The target is a DUF4890 domain-containing protein from Flavobacteriaceae: MKKLIFVIIICLSTTIQAQTDKNAQNVADKMTEVMDLSDTQSKKVFEMLSERNKERRELKAKYGSDKEGFKVEAKKVEQQFNKNLRNFVGNEKMKMWAKYRNELKVK

The starting binder is a nanobody, numbered sequentially along its chain: QVQLAETGGGLVQPGGARTLSCAASESTSDDYDMGWYRQAPGKPRELVAEIKFYGDLKYGDSLKGRFTISRDNAANTVNLQMNNLAPEDTALYYCNALPSGYRIPESYWGQGTQVTVSS

Predicted structure:
Amino acid sequence: MKKLIFVIIICLSTTIQAQTDKNAQNVADKMTEVMDLSDTQSKKVFEMLSERNKERRELKAKYGSDKEGFKVEAKKVEQQFNKNLRNFVGNEKMKMWAKYRNELKVK
Amino acid sequence: QVQLAETGGGLVQPGGARTLSCAASESTSDDYDMGWYRQAPGKPRELVAEIKFYGDLKYGDSLKGRFTISRDNAANTVNLQMNNLAPEDTALYYCNALPSGYRIPESYWGQGTQVTVSS
């Protein structure tokens, strides 16, 4: 029982990671387009997005129905991701991404 | 695809108050930033208020603390309390949902509800 449950958890984690990687790749492609990223930058951004998405999935699993606990920790994950992304791509490219997102809400 | 429906608009006298409600077709609490925007005739659409999926709030600069956004997760609604309304607040008010960055950003909009402030 314990060994079978452990194997199932590992398999589920691998499947969830593959699904998140597809979503992370789609977002990385959009960021590449909007921020005019090089192939090298695009690959690194994909890795950063994949890690952020993994962290959010882990938080959702850990906190379950505890929405307030989830929100507190999810905010930290987003803030750290944005800080790391800004450090990697620079302020000008971050402004391009922010402009794109804002245009979805006001144009 | 989330669908949004605004209610609560109408005619109101200057100095009055009104609550707008945005009903979502599914839960938005974990994965969407939700917001209220408005567009007056001849003006661009502008932010009124936004609530991030993690709870942080943002308000448009011109509103001077008169408006309050809140989220009711049990009802799947996002509400906008508007106080001390003035003719300048006359506009079509729209609800917006934007994925929190887990998926490609794509805005979902309601049809809008008209608020008219007149004597």

The site is mostly helical and rich in lysine and arginine, interspersed with nonpolar target residues such as F70, A74, W97 and L104. All structures and binding outcomes here come from computation, and none from measurement.

## Trial 1: Position 104

With I to E at position 104, in CDR3, the modelled interface deteriorates. Isoleucine rests against target N26, whereas glutamate only grazes target N23 and V27. Several CDR2 contacts also disappear, so the cost may not be purely local. The starting sequence remains the working design.

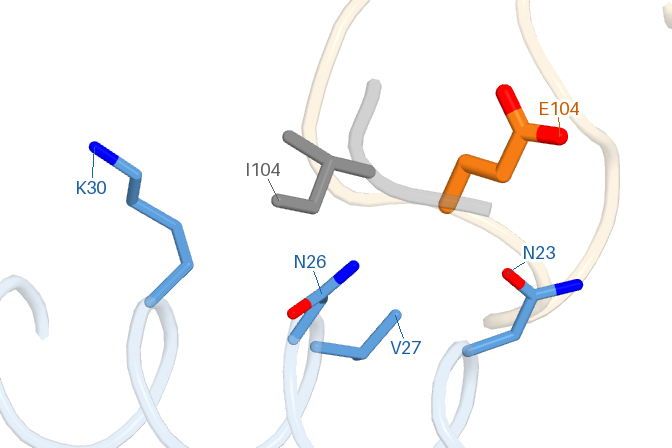
I to E at position 104, with the old side chain gray, the new one orange, and target N23, N26, V27 and K30 blue. Only one of the repeated predictions is pictured each time, with dashes for its possible hydrogen bonds; only those that persist from model to model count as bonds in the text.

## Trial 2: Position 100

S to G at position 100, in CDR3, is far inferior by the score. The serine's hydrogen bond to target R56 goes, and binder D31, F53 and Y54 each give up contact. Glycine's flexibility may let the loop settle differently.

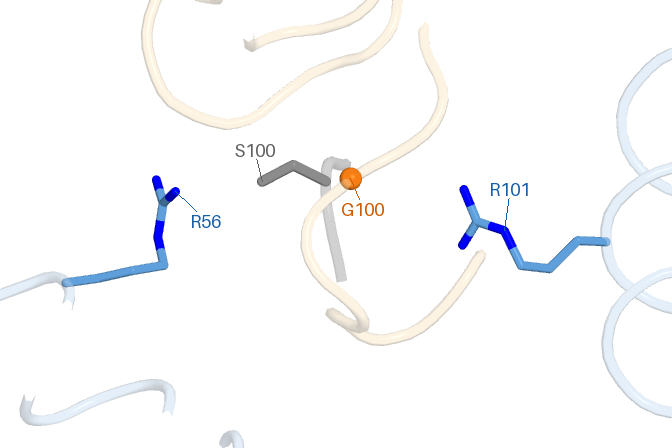
S to G at position 100, with target R56 and R101.

## Trial 3: Position 54

Y to G at position 54, in CDR2, is inferior by the score. Tyrosine lies against target K71, K75 and E78, while glycine offers only a backbone hydrogen bond to K75. That bond apparently cannot replace the ring's packing.

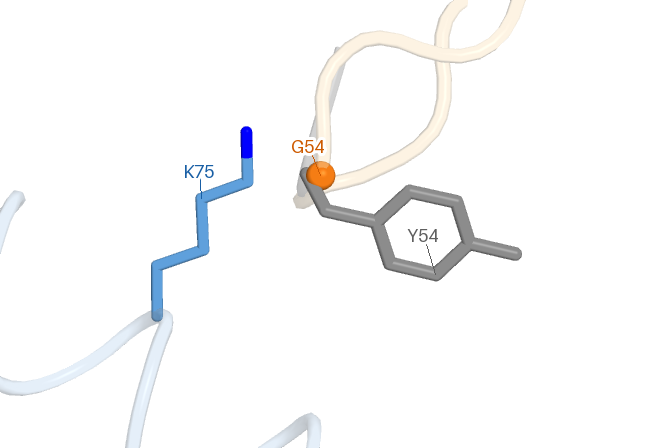
Y to G at position 54, with target K75 and the old binder overlaid on the new pose.

## Trial 4: Position 30

D to S at position 30, in CDR1, leaves the score essentially level. Aspartate touches target K60 and forms a salt bridge with K67; serine instead meets target F70 and makes a backbone hydrogen bond to R56. The exchange seems even, and the working design keeps aspartate.

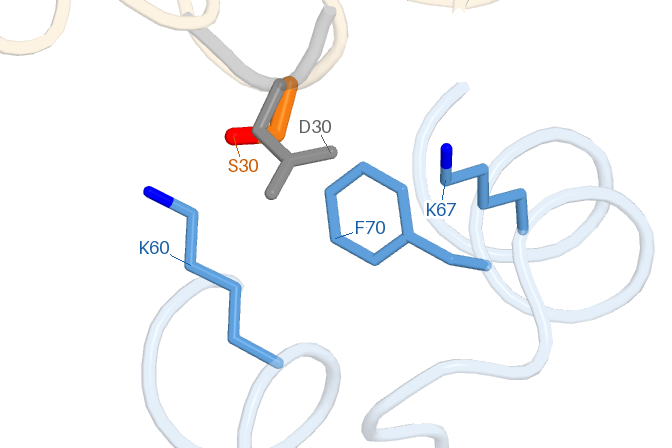
D to S at position 30, with target K60, K67 and F70.

## Trial 5: Position 100

After S to Y at position 100, the modelled interface deteriorates. Tyrosine contacts and hydrogen-bonds target E78, but the bond to target R56 is lost. As with glycine, binder F53 leaves target F70 and binder Y54 leaves target E78, suggesting that serine better preserves the neighbouring fit.

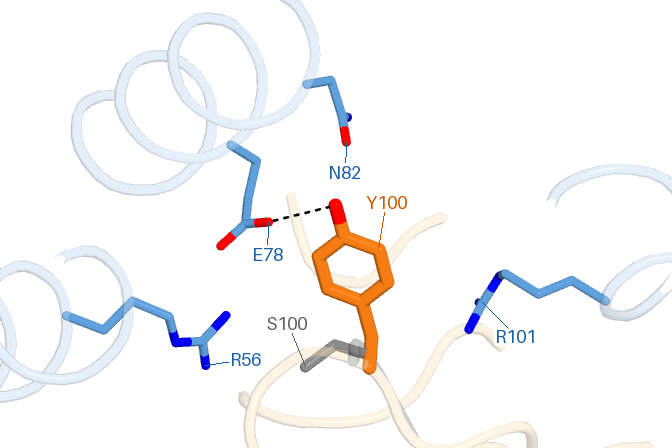
S to Y at position 100, with target R56, E78, N82 and R101.

## Trial 6: Position 30

With D to Q at position 30, the modelled interface improves. Glutamine gives up the salt bridge to target K67 but spans target K60 and F70. Aspartate and serine each reach only one of that pair, so the longer side chain may explain the gain. Q30 enters the working design.

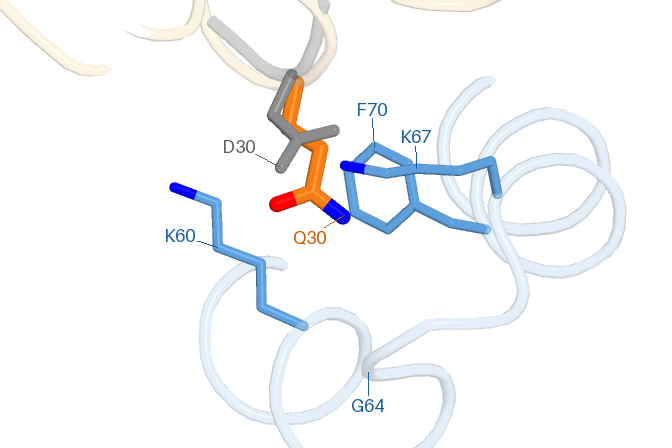
D to Q at position 30, with target K60, G64, K67 and F70.

## Trial 7: Position 101

G to Q at position 101, in CDR3, is far inferior by the score. Glycine's backbone hydrogen bond to target R52 gives way to a bond with target N82 and contact with R101. Binder F53 loses target F70 and A74, and binder S100 releases target R56. Making room for a side chain probably disturbs the surrounding fit.

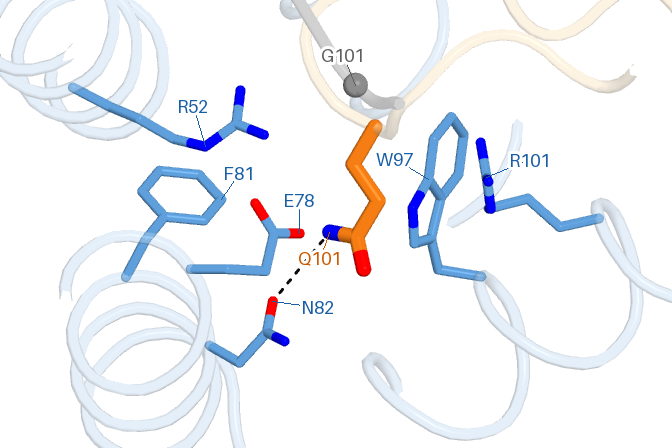
G to Q at position 101, with target R52, N82 and R101 among the residues drawn.

## Trial 8: Position 98

L to F at position 98, in CDR3, is superior by the score. Phenylalanine retains leucine's contacts with target L104 and K105 and adds R101. Its flat ring plausibly suits the leucine and the hydrocarbon stems of the basic residues, outweighing a lost salt bridge between binder D33 and target R101. The working design takes on F98.

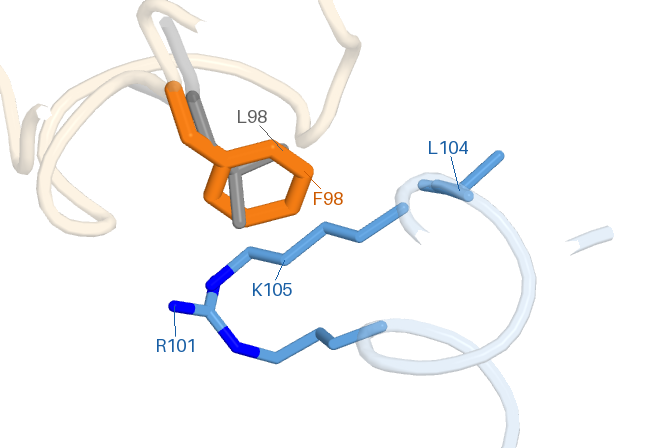
L to F at position 98, with target R101, L104 and K105.

## Trial 9: Position 98

With F to Y at position 98, the modelled interface deteriorates sharply. The ring still meets target R101 and K105 but loses L104. The added hydroxyl may be hard to accommodate, although this small change in contacts does not fully explain so large a penalty.

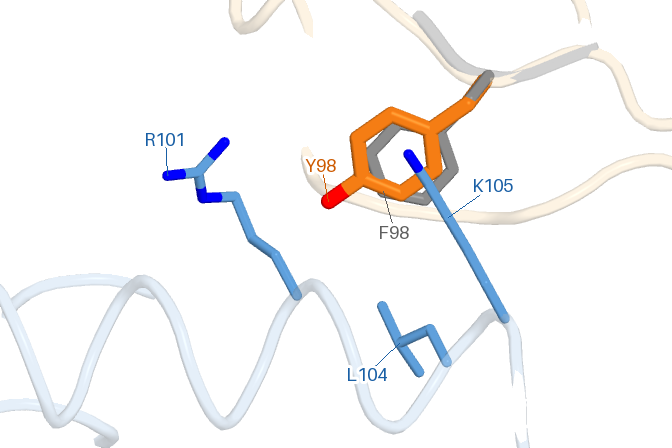
F to Y at position 98, with target R101, L104 and K105.

## Trial 10: Position 53

F to V at position 53, in CDR2, proves far inferior by the score. Phenylalanine nestles among target R56, F70, A74 and E78, whereas valine merely brushes K71. Though hydrophobic, valine appears too short to fill this space.

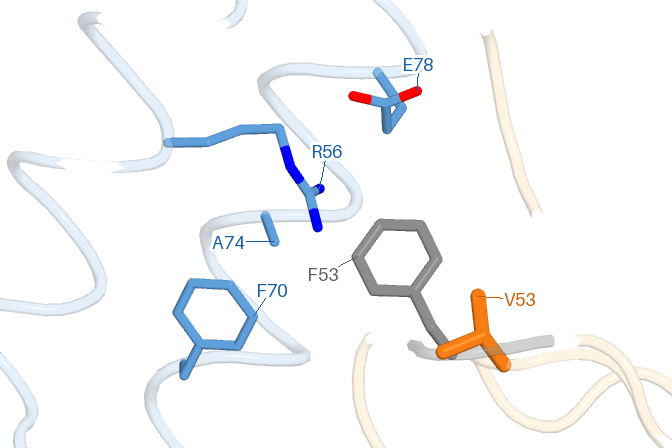
F to V at position 53, with target R56, F70, A74 and E78.

## Trial 11: Position 54

Following Y to E at position 54, the modelled interface deteriorates markedly. Glutamate keeps contact with target K75 but loses K71 and E78, and forms no salt bridge. Together with the glycine result, this suggests that the patch rewards a broad ring, for which negative charge is no substitute despite the nearby lysines.

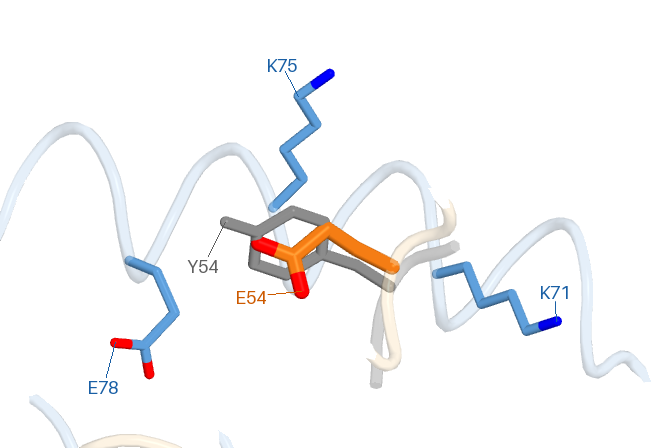
Y to E at position 54, with target K71, K75 and E78.

## Trial 12: Positions 30, 54 and 102

Q to W at position 30, Y to N at position 54 and Y to D at position 102 are together inferior by the score. Tryptophan keeps glutamine's contacts and adds target K67. Asparagine scarcely reaches target K71 and K75, and aspartate, in CDR3, retains target N53 but loses R56. Removing the ring at position 54 is a likely contributor, though no mutation is isolated.

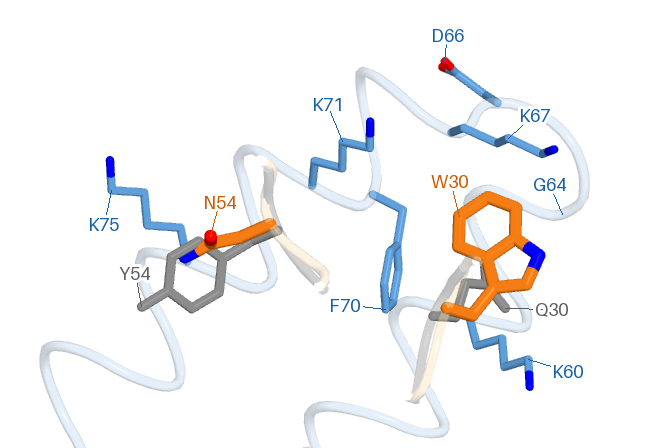
Q to W at position 30 and Y to N at position 54, with target residues including K60, K67, F70, K71 and K75.

## Trial 13: Positions 99, 104 and 107

With P to T at position 99, I to P at position 104 and S to A at position 107, all in CDR3, the modelled interface improves. Position 99 stays at the fringe of target R101. Proline sits against target N26 and V27, whereas the working design's isoleucine meets K30, and alanine forfeits a hydrogen bond to the backbone of target L104. Proline may steady the loop, but the credit cannot be divided. All three mutations are carried forward.

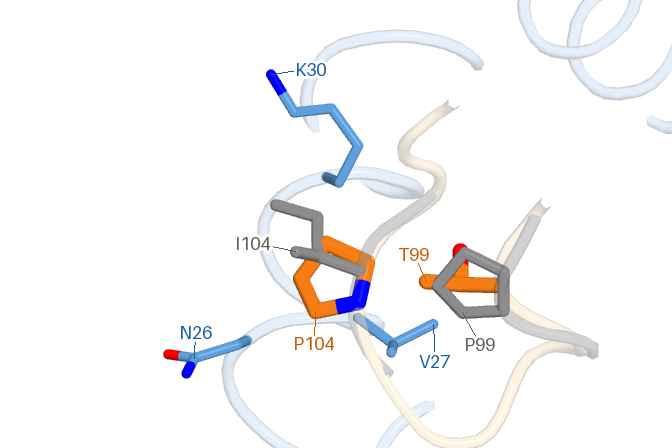
I to P at position 104 and P to T at position 99, with target N26, V27 and K30.

## Trial 14: Positions 56, 98 and 102

The combination of D to W at position 56, F to W at position 98 and Y to I at position 102 is far inferior by the score. In CDR2, W56 touches target K75 without aspartate's salt bridge. Binder W98 keeps phenylalanine's partners, while binder I102 trades packing and a hydrogen bond with target R57 for contact with R56. Lost charge pairing or excess bulk could be responsible.

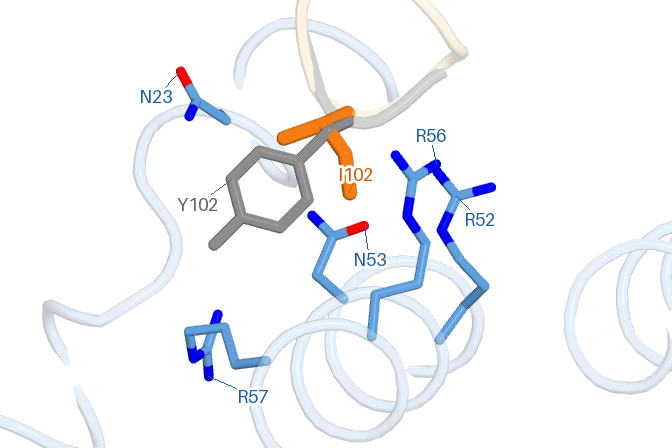
Y to I at position 102, with target N23, R52, N53, R56 and R57.

## Trial 15: Position 102

Y to G at position 102 leaves the score about unchanged. Tyrosine contacts target N23, N53 and R57, hydrogen-bonding the last, while glycine only skims the surface. Hydrogen bonds from binder S100 and G101 to target R56 and R52 also vanish. The contacts do not explain this tolerance, which cautions against treating those bonds as indispensable. The working design retains tyrosine.

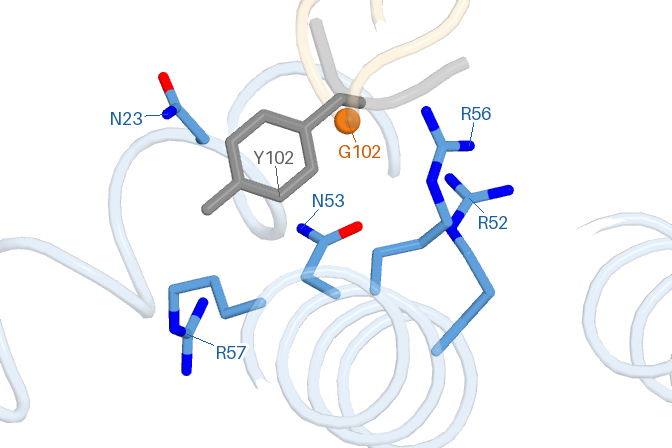
Y to G at position 102, with target N23, R52, N53, R56 and R57.

## Trial 16: Position 53

With F to H at position 53, the modelled interface deteriorates. Histidine hydrogen-bonds target E78 but abandons phenylalanine's packing against R56, F70, A74 and E78. As with valine, the likely deficit is a large nonpolar surface.

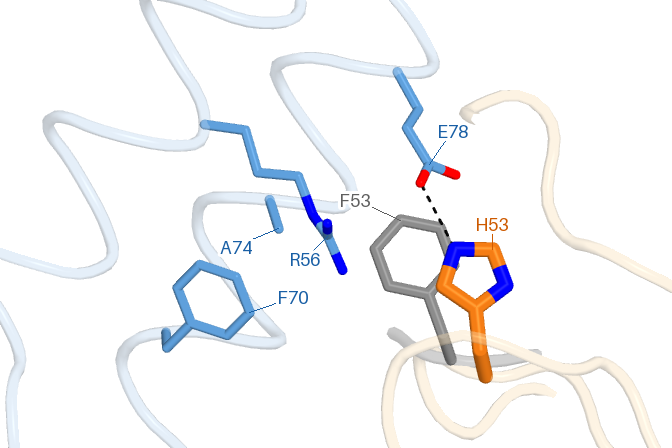
F to H at position 53, with target R56, F70, A74 and E78.

## The resulting design

The best design overall comes from trial 13: QVQLAETGGGLVQPGGARTLSCAASESTSQDYDMGWYRQAPGKPRELVAEIKFYGDLKYGDSLKGRFTISRDNAANTVNLQMNNLAPEDTALYYCNAFTSGYRPPEAYWGQGTQVTVSS

It carries Q30, F98, T99, P104 and A107. Its interface is confidently predicted and far superior to the starting one by the score.

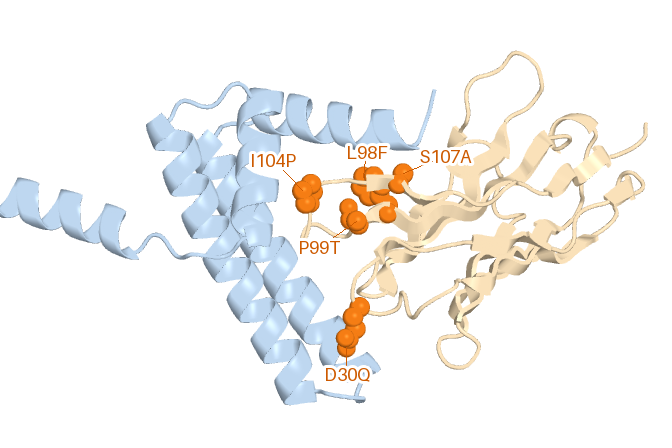
The whole complex, with the target pale blue, the binder pale orange and side chains that differ from the start as orange spheres.

On this basic surface, the predictions favor well-fitted aromatic rings: binder F53 against target F70 and A74, binder Y54 along target K71 and K75, and binder F98 beside target R101, L104 and K105. They also favor neutral glutamine at binder position 30, small serine and glycine at 100 and 101, and T99, P104 and A107 as a set. Position 102 tolerates losing its ring to glycine. Binder D31, E50 and D56 supply salt bridges, though none is tested alone.

The changes to avoid are smaller replacements at binder positions 53 and 54, tyrosine at 98, glycine at 100 and added bulk at 100 or 101. The target's positive charge is not reason enough to add acidic residues, since glutamate at either 54 or 104 worsens the predicted interface.